The target was a UDP-glucose/GDP-mannose dehydrogenase C-terminal domain-containing protein from Acidobacteriota, possibly a single domain of it. The binder was a 125-residue nanobody.

Target sequence: MLLLGVAYKKDINDVRESPALSIIDRLRAKGADVRYHDPFVEEVRFDDSHTEGGGEALRSVELTDAELKAADCVVIVTDHSGIDYHHVTALAPLIVDTRNALNGDLRRASRARIIRL

Starting nanobody: QVQLVESGGGSVQAGGSLRLSCAASGTILDRYLVGWFRQAPGKEREGVAALLTIIDEPYYADSVKGRFTVSLDNAKNTVYLQMNSLKPEDTALYYCAAVKVLRGPSEPSGVPEYWGQGTQVTVSA

Modelled complex:
């Protein structure tokens, strides 16, 4: 599973209040392989780790062809203007758009199955 | 084979409550995005609520936030939509749909998408 957008563009200190980070943390606790891409948030930390020595860190992955094709599902959590949605809709097998980020032209041209809320 | 069956629709006066059920057979709903959708006559189908079942994470359309609640009963393999403070504008045919979002390595290629037949909700003024 690949998440697009993890929250605030400017304030990485507010990352713990992000809905996307709570989702990632809980998915990882269930053993899911979850990754994220956010052009404004390169790294996030999870302070509630049970690991000695501090919290875990997760880094933004590049939106490569390989990453998009390998994702079972791409979930749009934050609508960022810097994300190339043409690239995403061309290669992702499934897109769940929780923010209405994809316009009608993208949806009609998409090879992906799109679920819009 | 996977089947989704909606139930719990009916007629109710404005301000009333209904609980819809989406019962699954042929799969376990614990690795799905389960969505509730509705379609009123002459209108496009719209998303109402969804649940990412593995972590019990809900999503709601703005028009229903604070009034509707989506949940999963793992023991019954059923997703519920609790609808409170119903309005005439909520009158529609309600569908559930399930999309498997965390597939195992032996599962078929392509993304499964399953739909129920729908259940009618009618809210009178």
């Amino acid at each position: 599973m690949l998440l697009l957008g993890v929250a605030y563009k400017k304030d990485i200190n507010d990352v713990r209040e992000s809905p996307a980070l709570s989702i990632i943390d809980r998915l990882r606790a269930k053993g899911a392989d979850v990754r994220y891409h956010d052009p404004f948030v390169e790294e996030v930390r999870f302070d509630d780790s049970h690991t000695e020595g501090g919290g875990e860190a997760l880094r933004s992955v590049e939106l490569t062809d390989a990453e998009l094709k390998a994702a079972d599902c791409v979930v749009i959590v934050t609508d960022h203007s810097g994300i190339d949605y043409h690239h995403v809709t061309a290669l992702a097998p499934l897109i769940v758009d929780t923010r209405n980020a994809l316009n009608g032209d993208l949806r009609r041209a998409s090879r992906a199955r799109i679920i819009r809320l | 084979q996977v089947q989704l069956v909606e139930s719990g629709g009916g007629s109710v006066q404005a301000g009333g409550s209904l609980r819809l059920s989406c019962a699954a057979s042929g799969t376990i709903l614990d690795r799905y995005l389960v969505g509730w959708f509705r379609q009123a006559p002459g209108k496009e189908r719209e998303g109402v609520a969804a649940l990412l079942t593995i972590i019990d994470e809900p999503y709601y359309a703005d028009s229903v936030k604070g009034r509707f609640t989506v949940s999963l009963d793992n023991a019954k393999n059923t997703v519920y939509l609790q609808m409170n403070s119903l309005k005439p504008e909520d009158t529609a045919l309600y569908y559930c749909a399930a999309v498997k979002v965390l597939r195992g390595p032996s599962e078929p290629s392509g993304v499964p998408e399953y739909w129920g037949q729908g259940t009618q909700v009618t809210v009178s003024a």

The site on the target joined a helix face (I23, R26, L27, K30) to largely nonpolar strands (M1, C73, L94, V96, I115), with loop residue L117 and the charged D72 and R113 nearby. Numbering is sequential along each chain, without an antibody scheme. All structures and binding changes here were computed, not measured. The starting nanobody served as the current lead until a variant improved on it.

## Trial 1: I55→D + R103→H + E113→W

Under I55→D + R103→H + E113→W, predicted affinity fell sharply, and the nanobody could not be placed reliably. In CDR2, I55 had covered target I23, R26 and L27, while in CDR3, R103 and E113 had formed salt bridges with target D72 and R113. Burying an aspartate and disrupting both bridges could each have contributed.

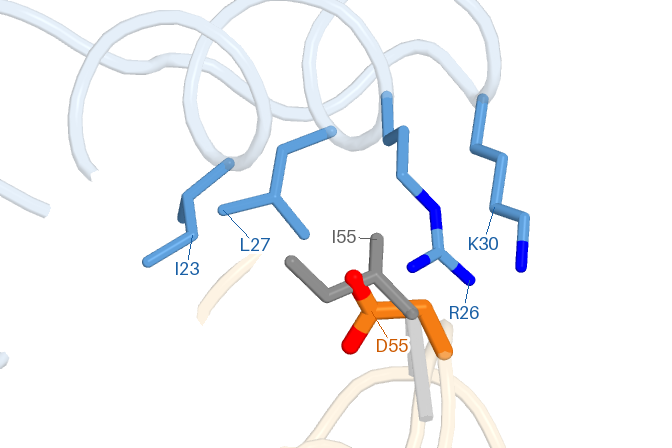
I55→D beside target I23, R26, L27 and K30, with the old side chain gray, the new one orange and target residues blue. Dashes in these pictures mark polar contacts in a single prediction; the text counts only contacts that most of the models share.

## Trial 2: R103→Y

R103→Y was probably indistinguishable from the current lead in modelled binding. Tyrosine rested against target D72 in place of the salt bridge, and the binder's framework F37 reached target I115. The charge at position 103 thus seemed replaceable.

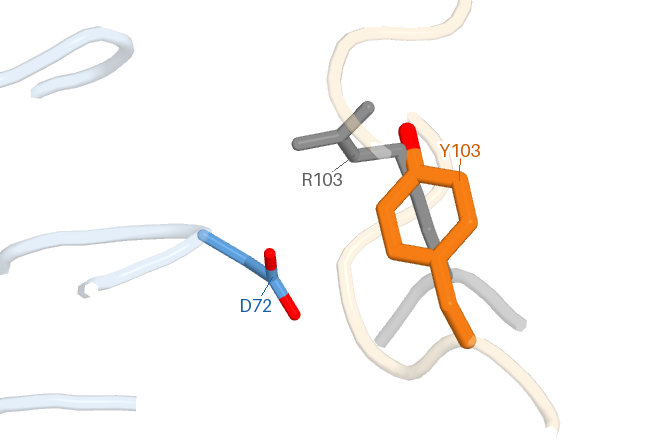
R103→Y beside target D72.

## Trial 3: I54→V

Here I54→V kept predicted binding steady. This CDR2 side chain still lay against target K30 despite losing a carbon. New contacts from binder F37 to target I115 and binder L52 to target L27 brought no evident benefit.

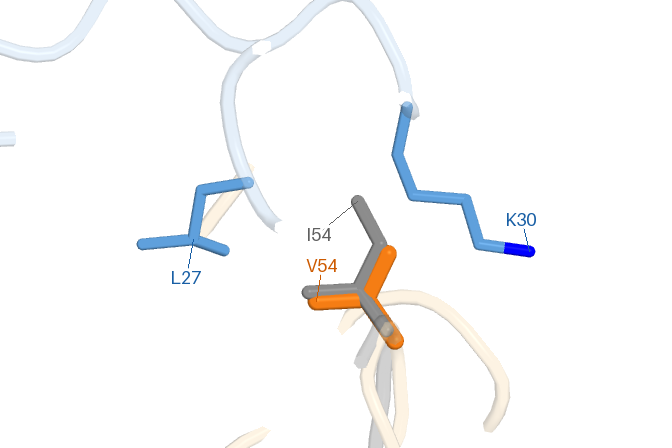
I54→V near target L27 and K30.

## Trial 4: E113→D

Under E113→D, computed affinity held steady. The shorter acid preserved both the packing and the salt bridge with target R113, suggesting some slack in that pairing. Binder F37 again met target I115.

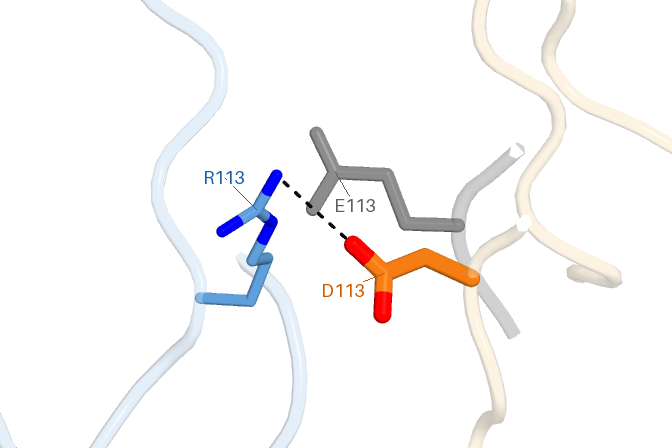
Binder E113→D opposite target R113.

## Trial 5: L33→R

L33→R was predicted to bind far more loosely than the current lead, and no dependable complex emerged. The CDR1 leucine had sat on target V96. Arginine probably brought a charge onto nonpolar strands that could not compensate for the water it had to shed.

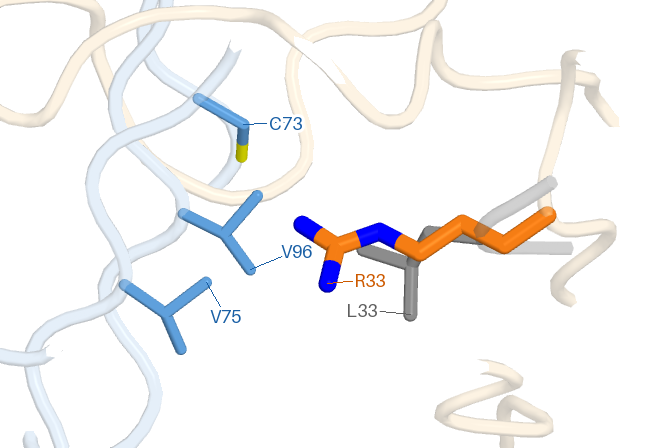
L33→R overlaid on the earlier pose, with target C73, V75 and V96.

## Trial 6: E57→G

Here E57→G greatly lowered predicted binding and left the nanobody's placement uncertain. The CDR2 glutamate had leaned on target I23 and formed a salt bridge with target R26. Glycine had no side chain for either job and may also have made the loop too flexible.

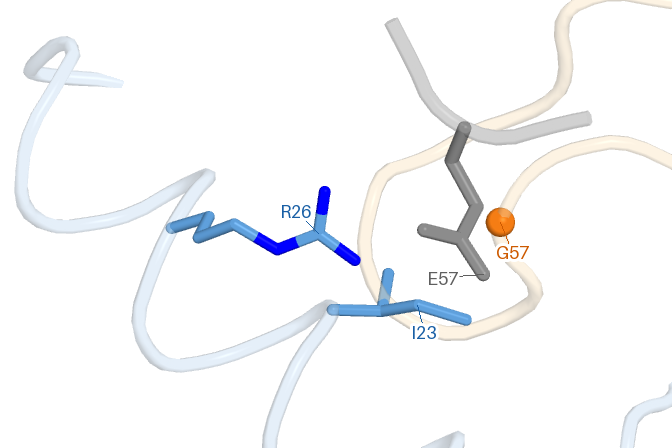
E57→G overlaid on the earlier pose, with target I23 and R26.

## Trial 7: L33→I

Under L33→I, expected affinity stayed about the same. Isoleucine kept the contact with target V96. Set beside the arginine result, this suggested that nonpolar character mattered more here than where the side chain branched.

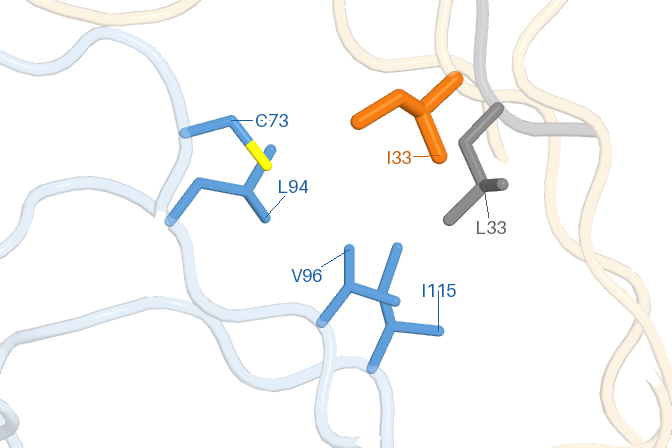
L33→I among target C73, L94, V96 and I115.

## Trial 8: Y59→K

Y59→K was probably level with the current lead in computed binding. Like the CDR2 tyrosine, lysine lay against target T98 and L117, presumably using its hydrocarbon stem. Binder F37, L52 and V111 picked up target I115, L27 and D72, respectively, for no net gain.

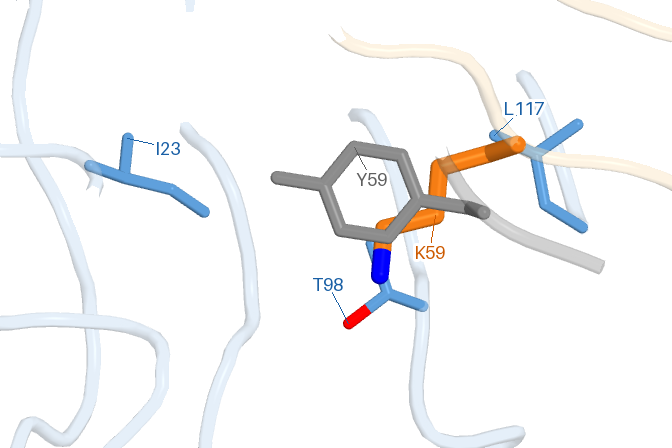
Y59→K beside target I23, T98 and L117.

## Trial 9: I55→V + V101→L + R103→Y

Here I55→V + V101→L + R103→Y left predicted binding essentially unchanged. Binder V55 kept the backbone hydrogen bond to target R26 but lost target I23, while L101 in CDR3 kept target C73 but lost M1. Binder Y103 traded the salt bridge for packing against target M1, L27 and A32, and both it and its neighbour L102 made backbone hydrogen bonds to target D72. Gains and losses may have cancelled.

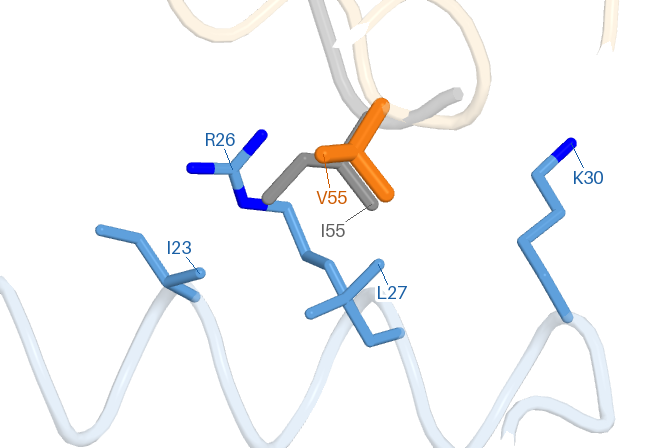
I55→V beside target I23, R26, L27 and K30.

## Trial 10: Y59→W

Under Y59→W, predicted affinity rose sharply, and this variant became the current lead. Tryptophan retained tyrosine's contacts with target T98 and L117 and extended to I23 and V75. Its larger ring system probably filled nonpolar space beside the helix that neither tyrosine nor lysine had covered. Binder R103 also gained a backbone hydrogen bond to target D72.

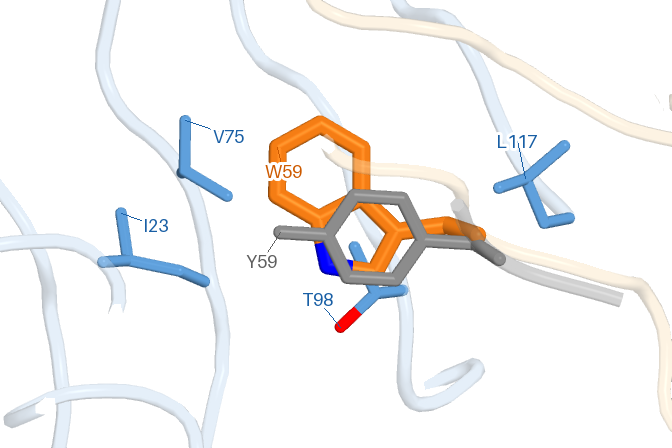
Y59→W among target I23, V75, T98 and L117.

## Trial 11: A50→Y

A50→Y was predicted to bind more loosely than the current lead and was dropped. The CDR2 alanine had touched only target L117. Tyrosine added target V96, I115 and R116, including a hydrogen bond to the R116 backbone. However, binder W59 lost target I23 and V75, so the bulky ring may have won its contacts by unseating a more valuable neighbour.

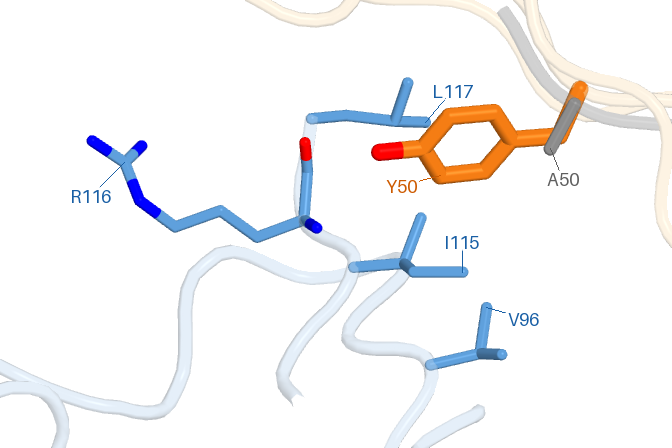
A50→Y beside target V96, I115, R116 and L117.

## Trial 12: A50→L

Here A50→L raised predicted binding and joined W59 in the current lead. Leucine spanned target I115 and L117, and binder V99, V101 and R103 gained packing against target I115, M1 and D72, respectively. Binder W59 gave up target V75 and L117 but held I23. A medium-sized aliphatic residue apparently filled the gap without pulling tryptophan off the helix.

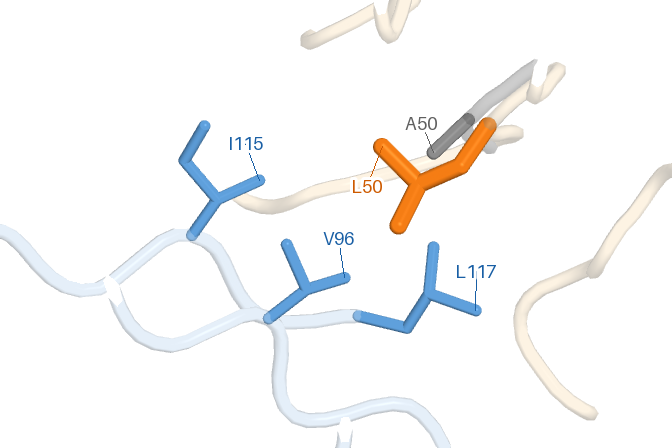
A50→L beside target V96, I115 and L117.

## Trial 13: V99→I + K100→R + P112→I

Under V99→I + K100→R + P112→I, modelled affinity went up, and all three CDR3 substitutions entered the current lead. I99 covered target L94 and I115 as valine had. R100 only grazed target L94, where lysine had made no lasting contact, and position 112 had no steady partner before or after. Binder V111 shifted from target L94 to R113, and binder L33 lost target I115. Snugger packing or a reshaped loop was plausible, but no single substitution could be credited.

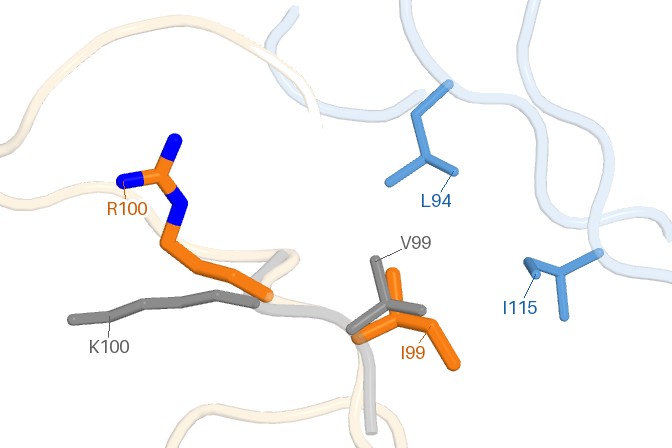
V99→I + K100→R near target L94 and I115.

## Trial 14: L52→K + I54→L + I55→L

L52→K + I54→L + I55→L was expected to bind much more loosely than the current lead, and gave no trustworthy binding mode. The original CDR2 residues had lined the target helix, with L52 on target L27, I54 on target K30 and I55 across target I23, R26 and L27. A charge beside L27 was one possible cause, and the altered branching of the other two side chains was another.

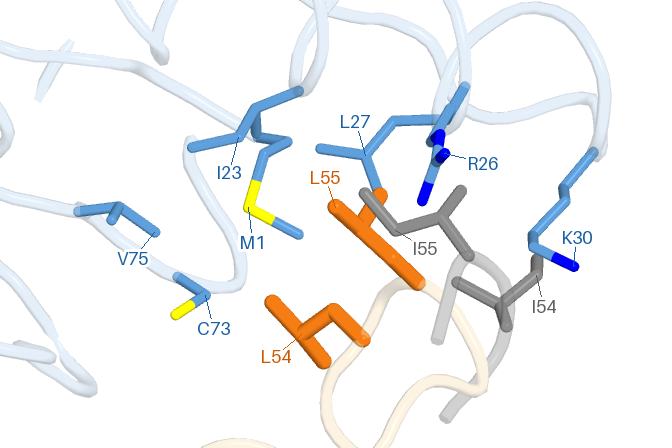
I54→L + I55→L with target M1, I23, R26, L27, K30, C73 and V75.

## Trial 15: L33→K + R103→S + V111→L

Here L33→K + R103→S + V111→L lowered computed binding steeply, leaving the complex unresolved. The replaced residues had contacted target V96, D72 and R113, respectively. Lysine at position 33 echoed the earlier arginine, although the loss of R103 and the extra bulk at 111 could also have mattered.

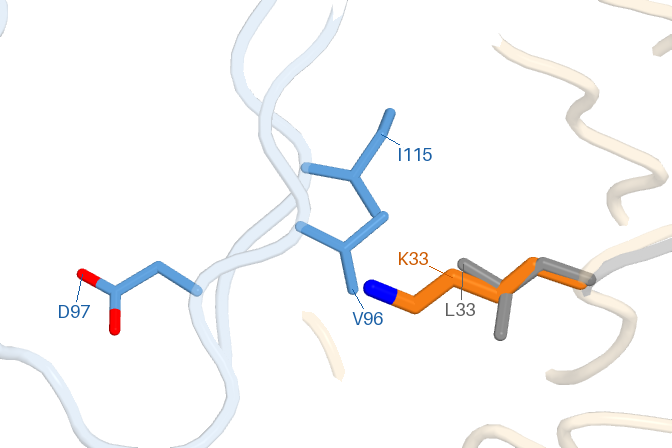
L33→K overlaid on the earlier pose, with target V96, D97 and I115.

## Trial 16: L50→A + I55→V + W59→Y

Under L50→A + I55→V + W59→Y, predicted affinity went down, and the current lead stayed in place. Binder position 50 lost target I115, and positions 55 and 59 both lost target I23. New contacts from binder Y59 and F37 to target L117 evidently did not compensate. Reversing two earlier gains probably explained much of the decline.

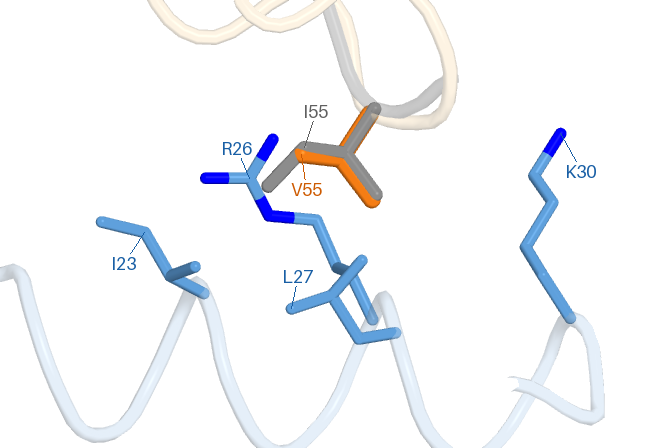
I55→V near target I23, R26, L27 and K30.

## Trial 17: I55→W + R100→Y + R103→N

I55→W + R100→Y + R103→N was modelled as binding far more loosely than the current lead, with no convincing placement. Tryptophan may have been too large for isoleucine's seat against target I23, R26 and L27, and asparagine could not form a salt bridge with target D72. Binder R100 had only brushed target L94, but the three effects could not be separated.

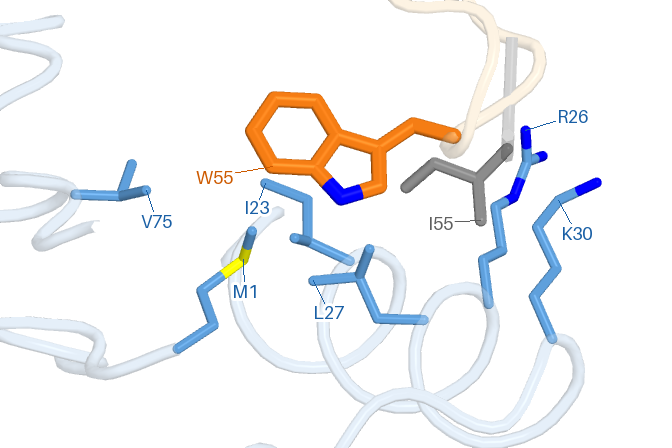
I55→W with target M1, I23, R26, L27, K30 and V75.

## The resulting design

The best design came from trial 13 and carried A50→L + Y59→W + V99→I + K100→R + P112→I. It was predicted to bind far better than the starting nanobody, through a confidently modelled interface.

Final nanobody: QVQLVESGGGSVQAGGSLRLSCAASGTILDRYLVGWFRQAPGKEREGVALLLTIIDEPWYADSVKGRFTVSLDNAKNTVYLQMNSLKPEDTALYYCAAIRVLRGPSEPSGVIEYWGQGTQVTVSA

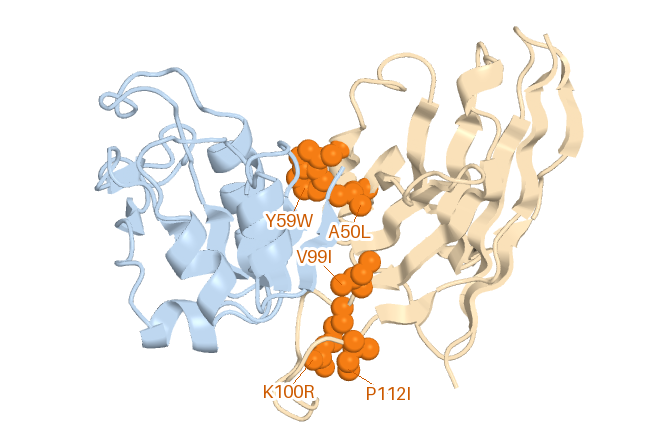
The final complex, with the target pale blue, the binder pale orange and side chains that differ from the start as orange spheres.

Along the target helix, the predictions favored tryptophan at binder position 59, reaching target I23, and glutamate at 57, pairing with target R26. Aliphatic residues at binder positions 52, 54 and 55 completed that face. Over the strands and target L117, they favored leucine at binder position 50 and leucine or isoleucine at 33, with binder I99, V101 and L102 extending the nonpolar cover. The charged contacts were more forgiving: either acid served at binder position 113, and arginine or tyrosine at 103.

The predictions disfavored a positive charge at binder position 33, glycine at 57 and tyrosine at 50. Charge at 52 or 55 and a large ring at 55 also looked risky, though these appeared only in combinations. Overall, they favored nonpolar side chains sized to fit the target without crowding their neighbours.